The target is a DUF5655 domain-containing protein from Bacillota, with this sequence: MSERDNKLNIIEQFKILIKSIDKYDRHYYYLDLKNKKKPALIVMQLSHTGNGYINGSYVNTSAYKTTKAGDINIKNLTDAEIIQLIDEAIHNLT

The starting design is a 93-residue minibinder: SEETKKKAYYLEKIADDIQNYLAENGVLSDEEYKKFIEKLNKLRKSLGGNSTLRKKFKKIISYVKKLRKSDEKEALKVYKDFEEAVYEFLEAL

Co-folded model of the target and the binder:
Amino acid sequence: MSERDNKLNIIEQFKILIKSIDKYDRHYYYLDLKNKKKPALIVMQLSHTGNGYINGSYVNTSAYKTTKAGDINIKNLTDAEIIQLIDEAIHNLT
Amino acid sequence: SEETKKKAYYLEKIADDIQNYLAENGVLSDEEYKKFIEKLNKLRKSLGGNSTLRKKFKKIISYVKKLRKSDEKEALKVYKDFEEAVYEFLEAL
Repeated sequence: MSERDNKLNIIEQFKILIKSIDKYDRHYYYLDLKNKKKPALIVMQLSHTGNGYINGSYVNTSAYKTTKAGDINIKNLTDAEIIQLIDEAIHNLT
Repeated sequence: SEETKKKAYYLEKIADDIQNYLAENGVLSDEEYKKFIEKLNKLRKSLGGNSTLRKKFKKIISYVKKLRKSDEKEALKVYKDFEEAVYEFLEAL
């Protein structure tokens, strides 16, 4: 099972998330916010190699290295860290 | 073939490393440029004599060279061209 397939499996356990895929086969996951017209982008640019990012706007990033945009690279995060971050983001937004 | 799949995956990992470096630093340093170009040149030599693949790979290398010369704003634009060049190569592979 590829590095991306593992991440797809754990992220897609969050059934509340809506997926889209870009032309480069990168996966994006959104949370639809019933009180708002725009969904919140939670996981972005999950590529074939398992590279991707969690949106730092919705989680505490102090324990993580971040991009200039404040996002958390997930390539080398554990399954537990990815699950915890997504759960935190959903909790903060709902 | 299995060897072809390994080369494709290796190129994708190099592209990841470039993306991650730019996302963290905004520009491509001379030191990282040299490391990326060395890896790309080794991969290029392994492609053999297929003229179409070598032409598409040369385009990938040209965008990495352009990234070296790019400031942060230009690097965002050039990186999009680099992504497209990698995608076109992988499709031909």

The site consists mostly of target loops. Binder helix 1 lies along target His48, Thr49, Asn51, Tyr53, Thr67 and Asn73, a largely polar surface bordered by target Lys65, Lys68 and Lys75. Binder helix 4 reaches target Lys68, Lys23 and Tyr24, along with Arg26 on a target strand. All structures and binding changes here are computed, not measured. Each trial edits the incumbent, meaning the best design so far.

Q: Binder Glu24 in helix 1 forms a salt bridge with target Lys65. Binder Glu84 in helix 4 forms one with target Lys23 and hydrogen-bonds to target Tyr24. True or false: changing Glu24 to Gly and Glu84 to Ile weakens binding?

A: True, predicted binding is far weaker, and the starting design stays. No reliable bound arrangement emerges. Both edits remove an acid facing a lysine, but this trial cannot separate their effects.

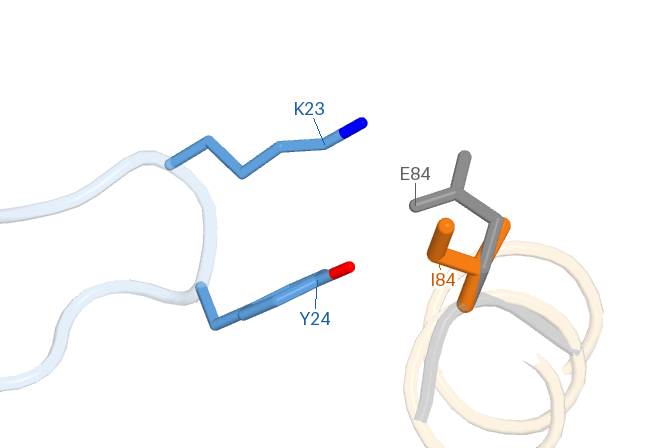
Binder Glu84 to Ile, overlaid on the incumbent's pose near target Lys23 and Tyr24, with the old side chain gray, the new one orange and target residues blue. In every panel, a dashed line is a polar contact in that particular model; only those that persist from model to model count as bonds in the text.

Q: In helix 1, binder Lys13 pairs with target Glu3 but sits near the like charge of target Lys75. Binder Ala23 touches target Thr67 and shares a backbone hydrogen bond with target Lys68. Do Lys13 to Glu and Ala23 to Leu make a weaker or stronger partner?

A: Stronger, by prediction, and both edits carry forward. Glu13 touches target Thr49 and pairs with Lys75, while Leu23 keeps alanine's contacts and adds target Tyr53. Binder Asp16 loses its bridge to target Lys75, and binder Tyr9 leaves target His48. Either the charge reversal or the added nonpolar contact could explain the gain.

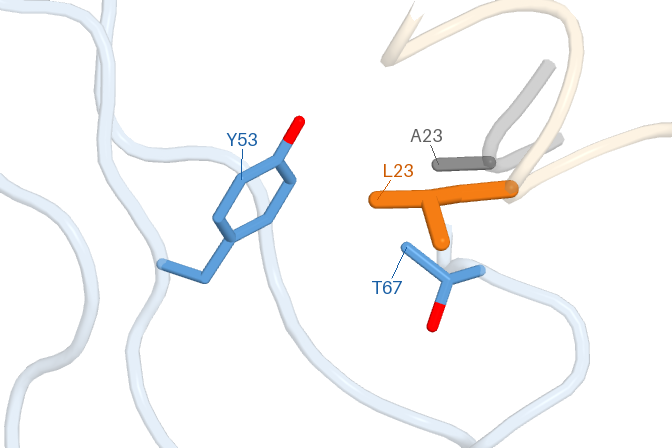
Binder Ala23 to Leu, with target Tyr53 and Thr67.

Q: Binder Asp16 in helix 1 hydrogen-bonds to target Thr49 and touches target Asn51, while binder Glu24 pairs with target Lys65. Can I change Asp16 to Tyr and Glu24 to Gln without losing binding?

A: No, binding is expected to drop sharply, and the variant cannot be placed with confidence. A ring may be too bulky at position 16, though the other edit could contribute.

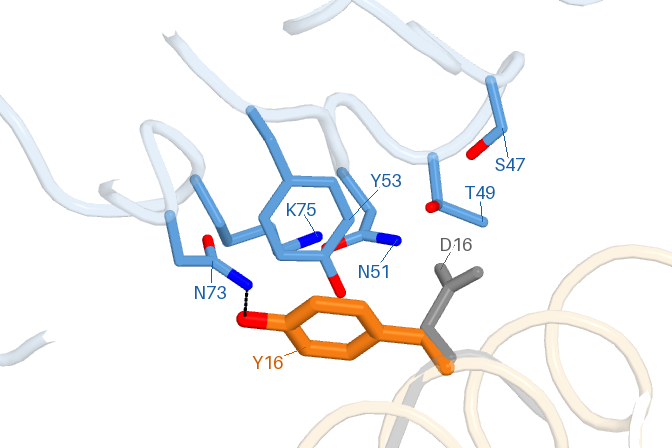
Binder Asp16 to Tyr, with target Ser47, Thr49, Asn51, Tyr53, Asn73 and Lys75.

Q: Binder Glu12 in helix 1 rests against target His48 and hydrogen-bonds to it. Is Glu12 to Tyr worth pursuing?

A: No, modelled binding is much worse. Tyr12 still touches His48 but makes no hydrogen bond. Its large, rigid ring may fit too poorly to make up for that.

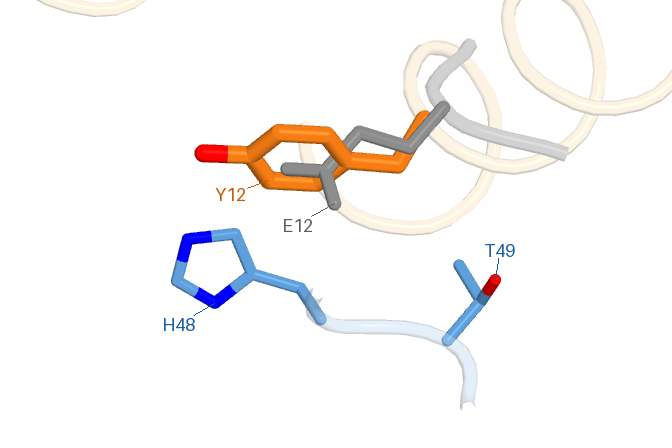
Binder Glu12 to Tyr, with target His48 and Thr49.

Q: In helix 1, binder Tyr9 touches target Thr49, and binder Asn20 hydrogen-bonds to target Asn51, Tyr53 and Asn73. What happens to binding with Tyr9 to Gln and Asn20 to Met?

A: It is predicted to fall steeply. Gln9 only grazes Thr49, and Met20 lies against Tyr53 and Asn73 without hydrogen bonds. Lost packing, lost polar bonds or both may be responsible.

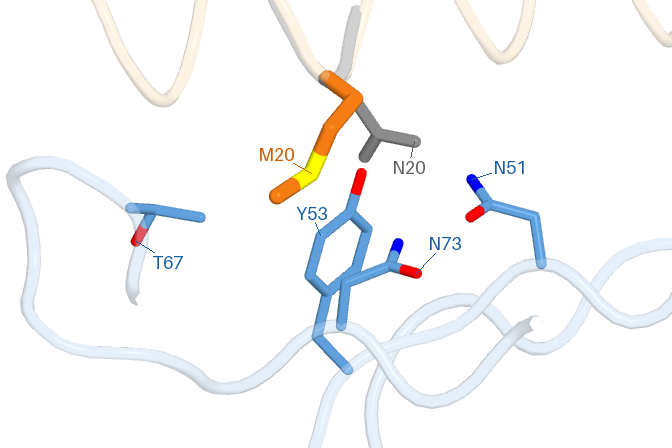
Binder Asn20 to Met, with target Asn51, Tyr53, Thr67 and Asn73.

Q: Binder Gly26, in a loop, just brushes target Lys68. Is the binder improved by Gly26 to Ala?

A: It appears not; computed binding worsens greatly. Ala26 presses against Lys68, which loses the salt bridge it makes with binder Glu72 in the incumbent. The added methyl group may displace the lysine or strain the loop.

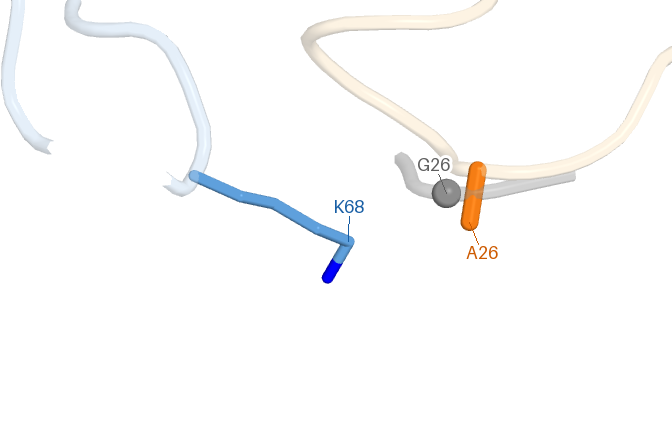
Binder Gly26 to Ala, with target Lys68.

Q: Binder Glu12 hydrogen-bonds to target His48, while binder Glu91 in helix 4 has no lasting target contact. True or false: Glu12 to Leu with Glu91 to Lys weakens binding?

A: False, predicted binding strengthens, and this variant becomes the incumbent. Leu12 rests on His48, so the hydrogen bond is not essential, and Lys91 makes no consistent contact. Leucine may fit the histidine ring better than tyrosine does, but neither edit is tested alone.

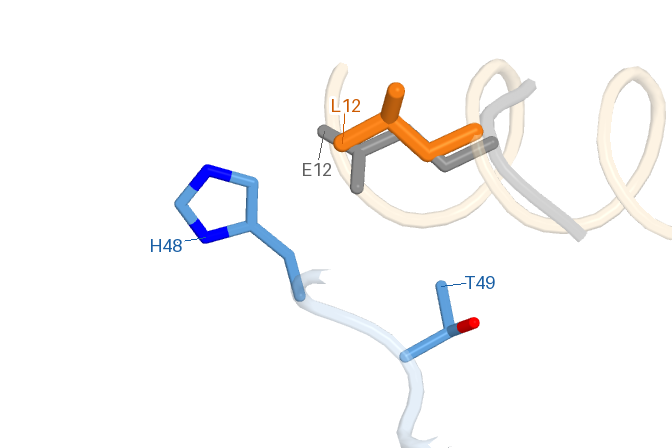
Binder Glu12 to Leu, with target His48 and Thr49.

Q: Binder Leu23 lies against target Tyr53 and Thr67, with its backbone bonded to target Lys68. Does Leu23 to His make a weaker or stronger partner?

A: Much weaker, the prediction says. His23 keeps these contacts, binder Asp16 gains a bridge to target Lys75, and binder Gln19 bonds to target Asn51. The contacts do not explain the loss; perhaps this patch prefers a nonpolar side chain.

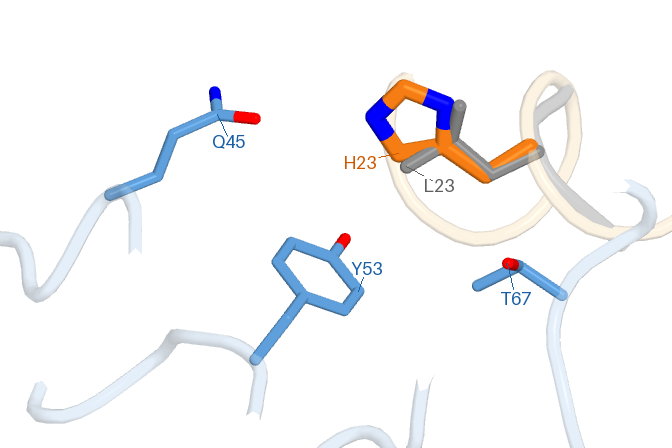
Binder Leu23 to His, with target Gln45, Tyr53 and Thr67.

Q: Binder Glu72 in helix 4 lies against target Lys68 and forms a salt bridge with it. Can I change Glu72 to Ser without losing binding?

A: No, binding is expected to drop. Ser72 has no stable target contact, and binder Leu12 slips off target His48. Short, neutral serine probably cannot hold the lysine.

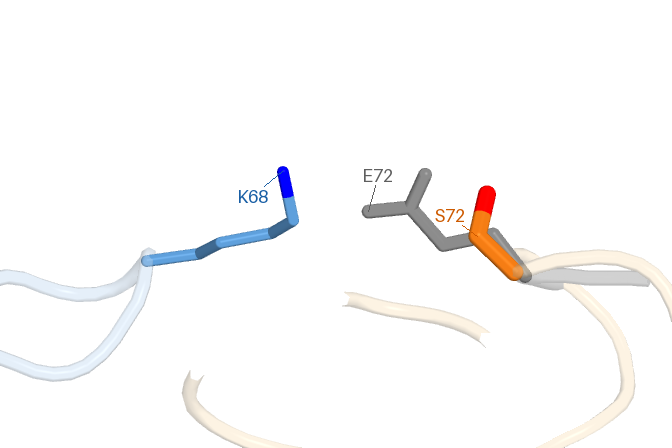
Binder Glu72 to Ser, with target Lys68.

Q: Binder Asn20 hydrogen-bonds to target Asn51, Tyr53 and Asn73. Is Asn20 to Asp worth pursuing?

A: No, it is modelled to bind worse. Asp20 keeps the same partners and binder Gln19 gains a bond to target Gln45, so the contacts offer no clear cause. A neutral amide, which both donates and accepts hydrogen bonds, may suit this spot better than a charge.

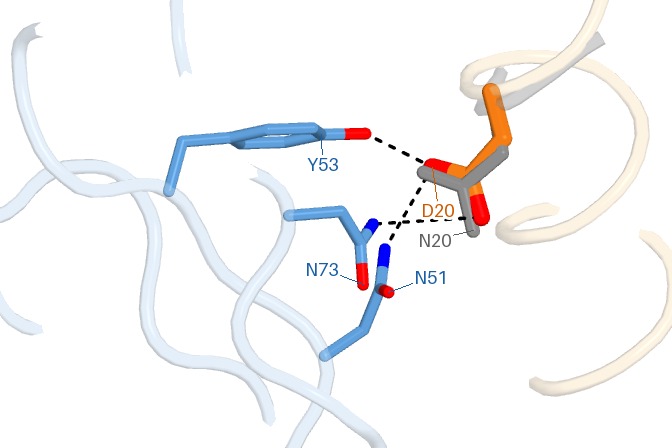
Binder Asn20 to Asp, with target Asn51, Tyr53 and Asn73.

Q: Binder Asp16 hydrogen-bonds to target Thr49 and touches target Asn51. What happens to binding with Asp16 to Ser?

A: Predicted binding plunges, and no dependable pose is found. Serine may lack the reach and charge to grip this loop. With the earlier tyrosine variant, this suggests a close fit for aspartate.

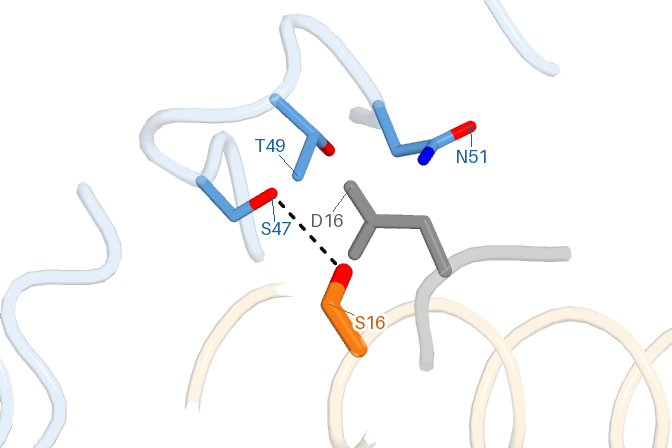
Binder Asp16 to Ser, with target Ser47, Thr49 and Asn51.

Q: Binder Tyr9 touches target Thr49, and binder Glu72 pairs with target Lys68. Is the binder improved by Tyr9 to Arg and Glu72 to Arg?

A: It appears not; computed binding is far worse. Arg9 still touches Thr49 and binder Asp16 gains a bridge to target Lys75, but Arg72 puts a positive charge beside Lys68. Repulsion is a plausible cause, though Arg9 may share the cost.

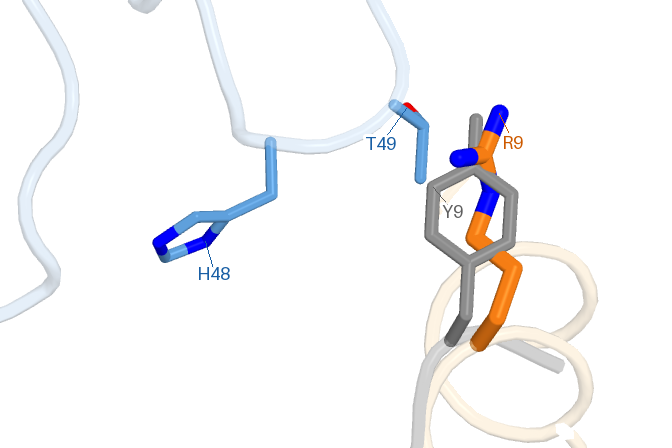
Binder Tyr9 to Arg, with target His48 and Thr49.

Q: Binder Leu23 covers target Tyr53 and Thr67, and binder Glu72 pairs with target Lys68. True or false: Leu23 to Glu with Glu72 to Gln weakens binding?

A: True, and the predicted loss is large. Glu23 keeps Thr67 and the backbone bond but leaves Tyr53, while Gln72 touches Lys68 without a salt bridge. Either loss may matter, even though binder Asp16 again pairs with target Lys75.

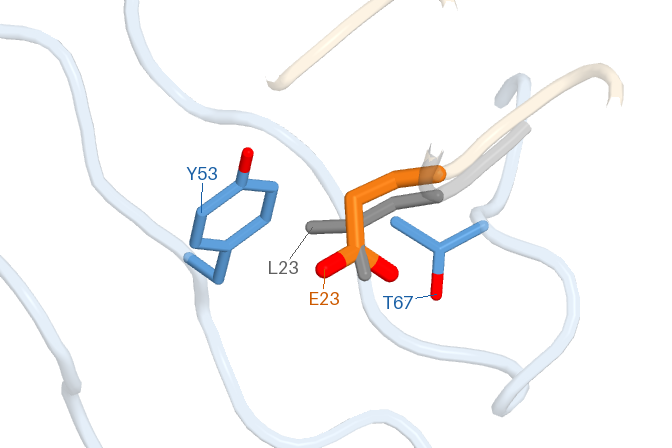
Binder Leu23 to Glu, with target Tyr53 and Thr67.

Q: Binder Glu13 touches target Thr49, and binder Glu84 bonds to target Lys23 and Tyr24. Do Glu13 to Met and Glu84 to Pro make a weaker or stronger partner?

A: Weaker, as modelled. Met13 touches target Thr49 and Lys75, while Pro84 loses the salt bridge and scarcely reaches target Tyr24. Binder Gln19 gains a bond to target Tyr53, and binder Leu12 leaves target His48. Proline may also distort helix 4, but its share of the loss is unknown.

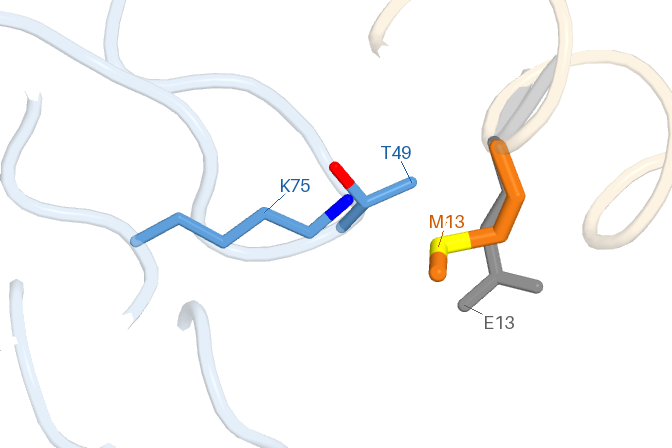
Binder Glu13 to Met, with target Thr49 and Lys75.

Q: Binder Glu84 pairs with target Lys23 and hydrogen-bonds to target Tyr24. Can I change Glu84 to Leu without losing binding?

A: No, a severe drop is predicted, with no trustworthy placement of the binder. Leucine can make neither polar interaction, and this lone edit suggests that they help anchor helix 4.

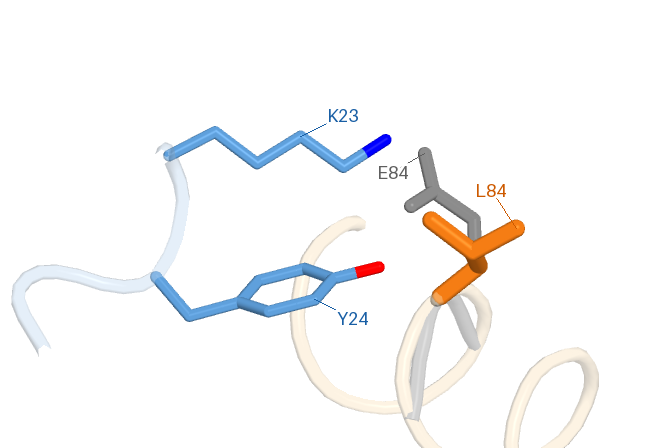
Binder Glu84 to Leu, overlaid on the incumbent's pose near target Lys23 and Tyr24.

Q: Binder Asn20 bonds to target Asn51, Tyr53 and Asn73. Is Asn20 to Glu worth pursuing?

A: No, computed binding is much worse. Glu20 hardly meets Tyr53 and Asn73. Binder Tyr9 gains contact with target His48 and binder Asp17 pairs with target Lys75, while binder Glu24 stops resting on target Lys65. The longer, charged side chain may shift how helix 1 sits.

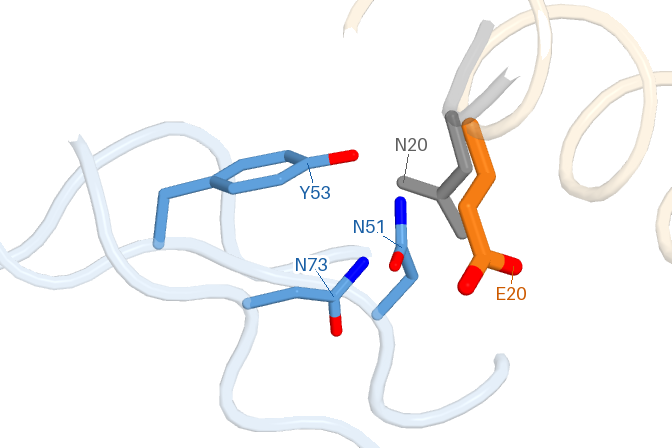
Binder Asn20 to Glu, with target Asn51, Tyr53 and Asn73.

Q: Binder Tyr9 leans on target Thr49. What happens to binding with Tyr9 to Pro?

A: It is expected to go far down. Pro9 has no persistent target contact, and binder Glu24 no longer lies against target Lys65. Proline lacks a backbone amide hydrogen, so it probably disturbs helix 1 as well as removing the ring.

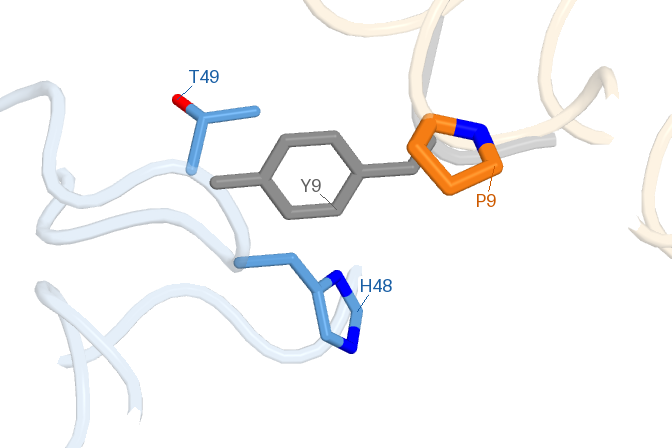
Binder Tyr9 to Pro, with target His48 and Thr49.

Q: Binder Leu12 rests on target His48, and binder Leu23 on target Tyr53 and Thr67. Is the binder improved by Leu12 to Gln and Leu23 to Ile?

A: It appears not; predicted binding worsens sharply, and the pose is uncertain. Glutamine is more polar than leucine, and isoleucine branches closer to the backbone, so either could spoil the fit.

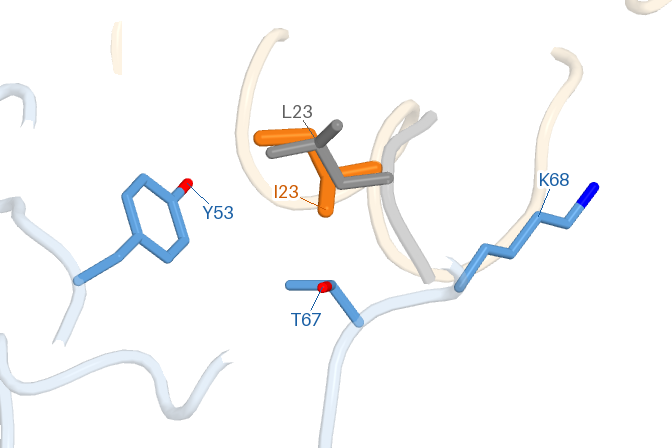
Binder Leu23 to Ile, with target Tyr53, Thr67 and Lys68.

Q: Binder Glu24 lies against target Lys65 and forms a salt bridge with it. True or false: Glu24 to Tyr weakens binding?

A: False, modelled binding is stronger, and the edit is kept. The new tyrosine nestles against target Lys65, Thr66, Thr67 and Asn73, and hydrogen-bonds to the backbone of Lys65 and Asn73. Binder Gln19 gains a bond to target Gln45, while binder Asn20 loses its bond to target Asn51 and settles against target Tyr53. Broad ring packing and backbone bonds probably outweigh the salt bridge.

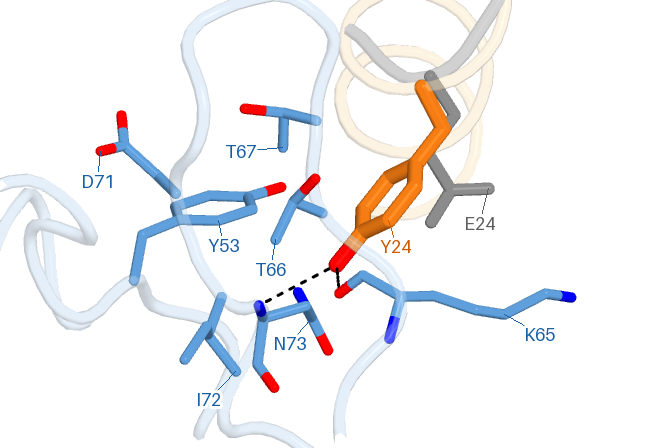
Binder Glu24 to Tyr, with target Tyr53, Lys65, Thr66, Thr67, Asp71, Ile72 and Asn73.

The best design overall carries Glu12 to Leu, Lys13 to Glu, Ala23 to Leu, Glu24 to Tyr and Glu91 to Lys. It is predicted to bind far better than the start, and its interface is modelled with confidence.

Its sequence is: SEETKKKAYYLLEIADDIQNYLLYNGVLSDEEYKKFIEKLNKLRKSLGGNSTLRKKFKKIISYVKKLRKSDEKEALKVYKDFEEAVYEFLKAL

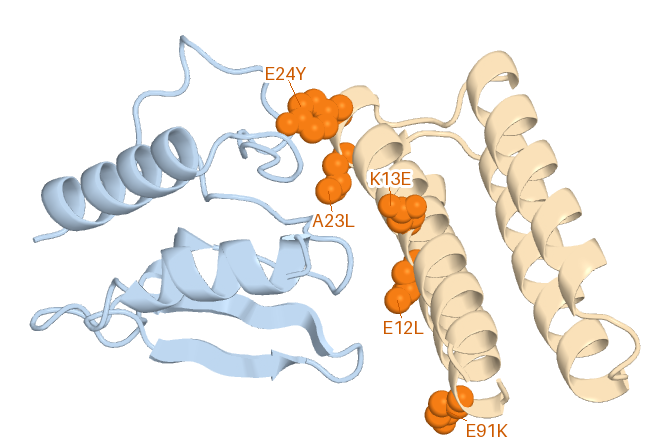
The whole final complex, with the target pale blue, the binder pale orange and the side chains that differ from the start as orange spheres.

What does this target want from a binder? The predictions favor short polar side chains at the center of helix 1's binding face: binder Asp16 bonding to target Ser47 and Thr49, and binder Asn20 to target Tyr53 and Asn73. On either side, they favor nonpolar or aromatic packing, with binder Tyr9 on target Thr49, binder Leu12 on target His48, and binder Leu23 on target Tyr53 and Thr67. Binder Tyr24, the only gain traced to a single edit, adds both packing and bonds to the target's backbone.

Around the rim, the predictions favor acids facing most of the target's positive charges: binder Glu13 with target Lys75, binder Glu72 with target Lys68, and binder Glu84 with target Lys23. Binder Glu83 also pairs with target Arg26, although no trial tests it.

In the binder, the predictions argue against replacing Asp16 or Asn20 even with similar residues, putting tyrosine at position 12 or histidine at 23, enlarging Gly26, removing the acid at 72 or 84, and placing proline in the contacting helices.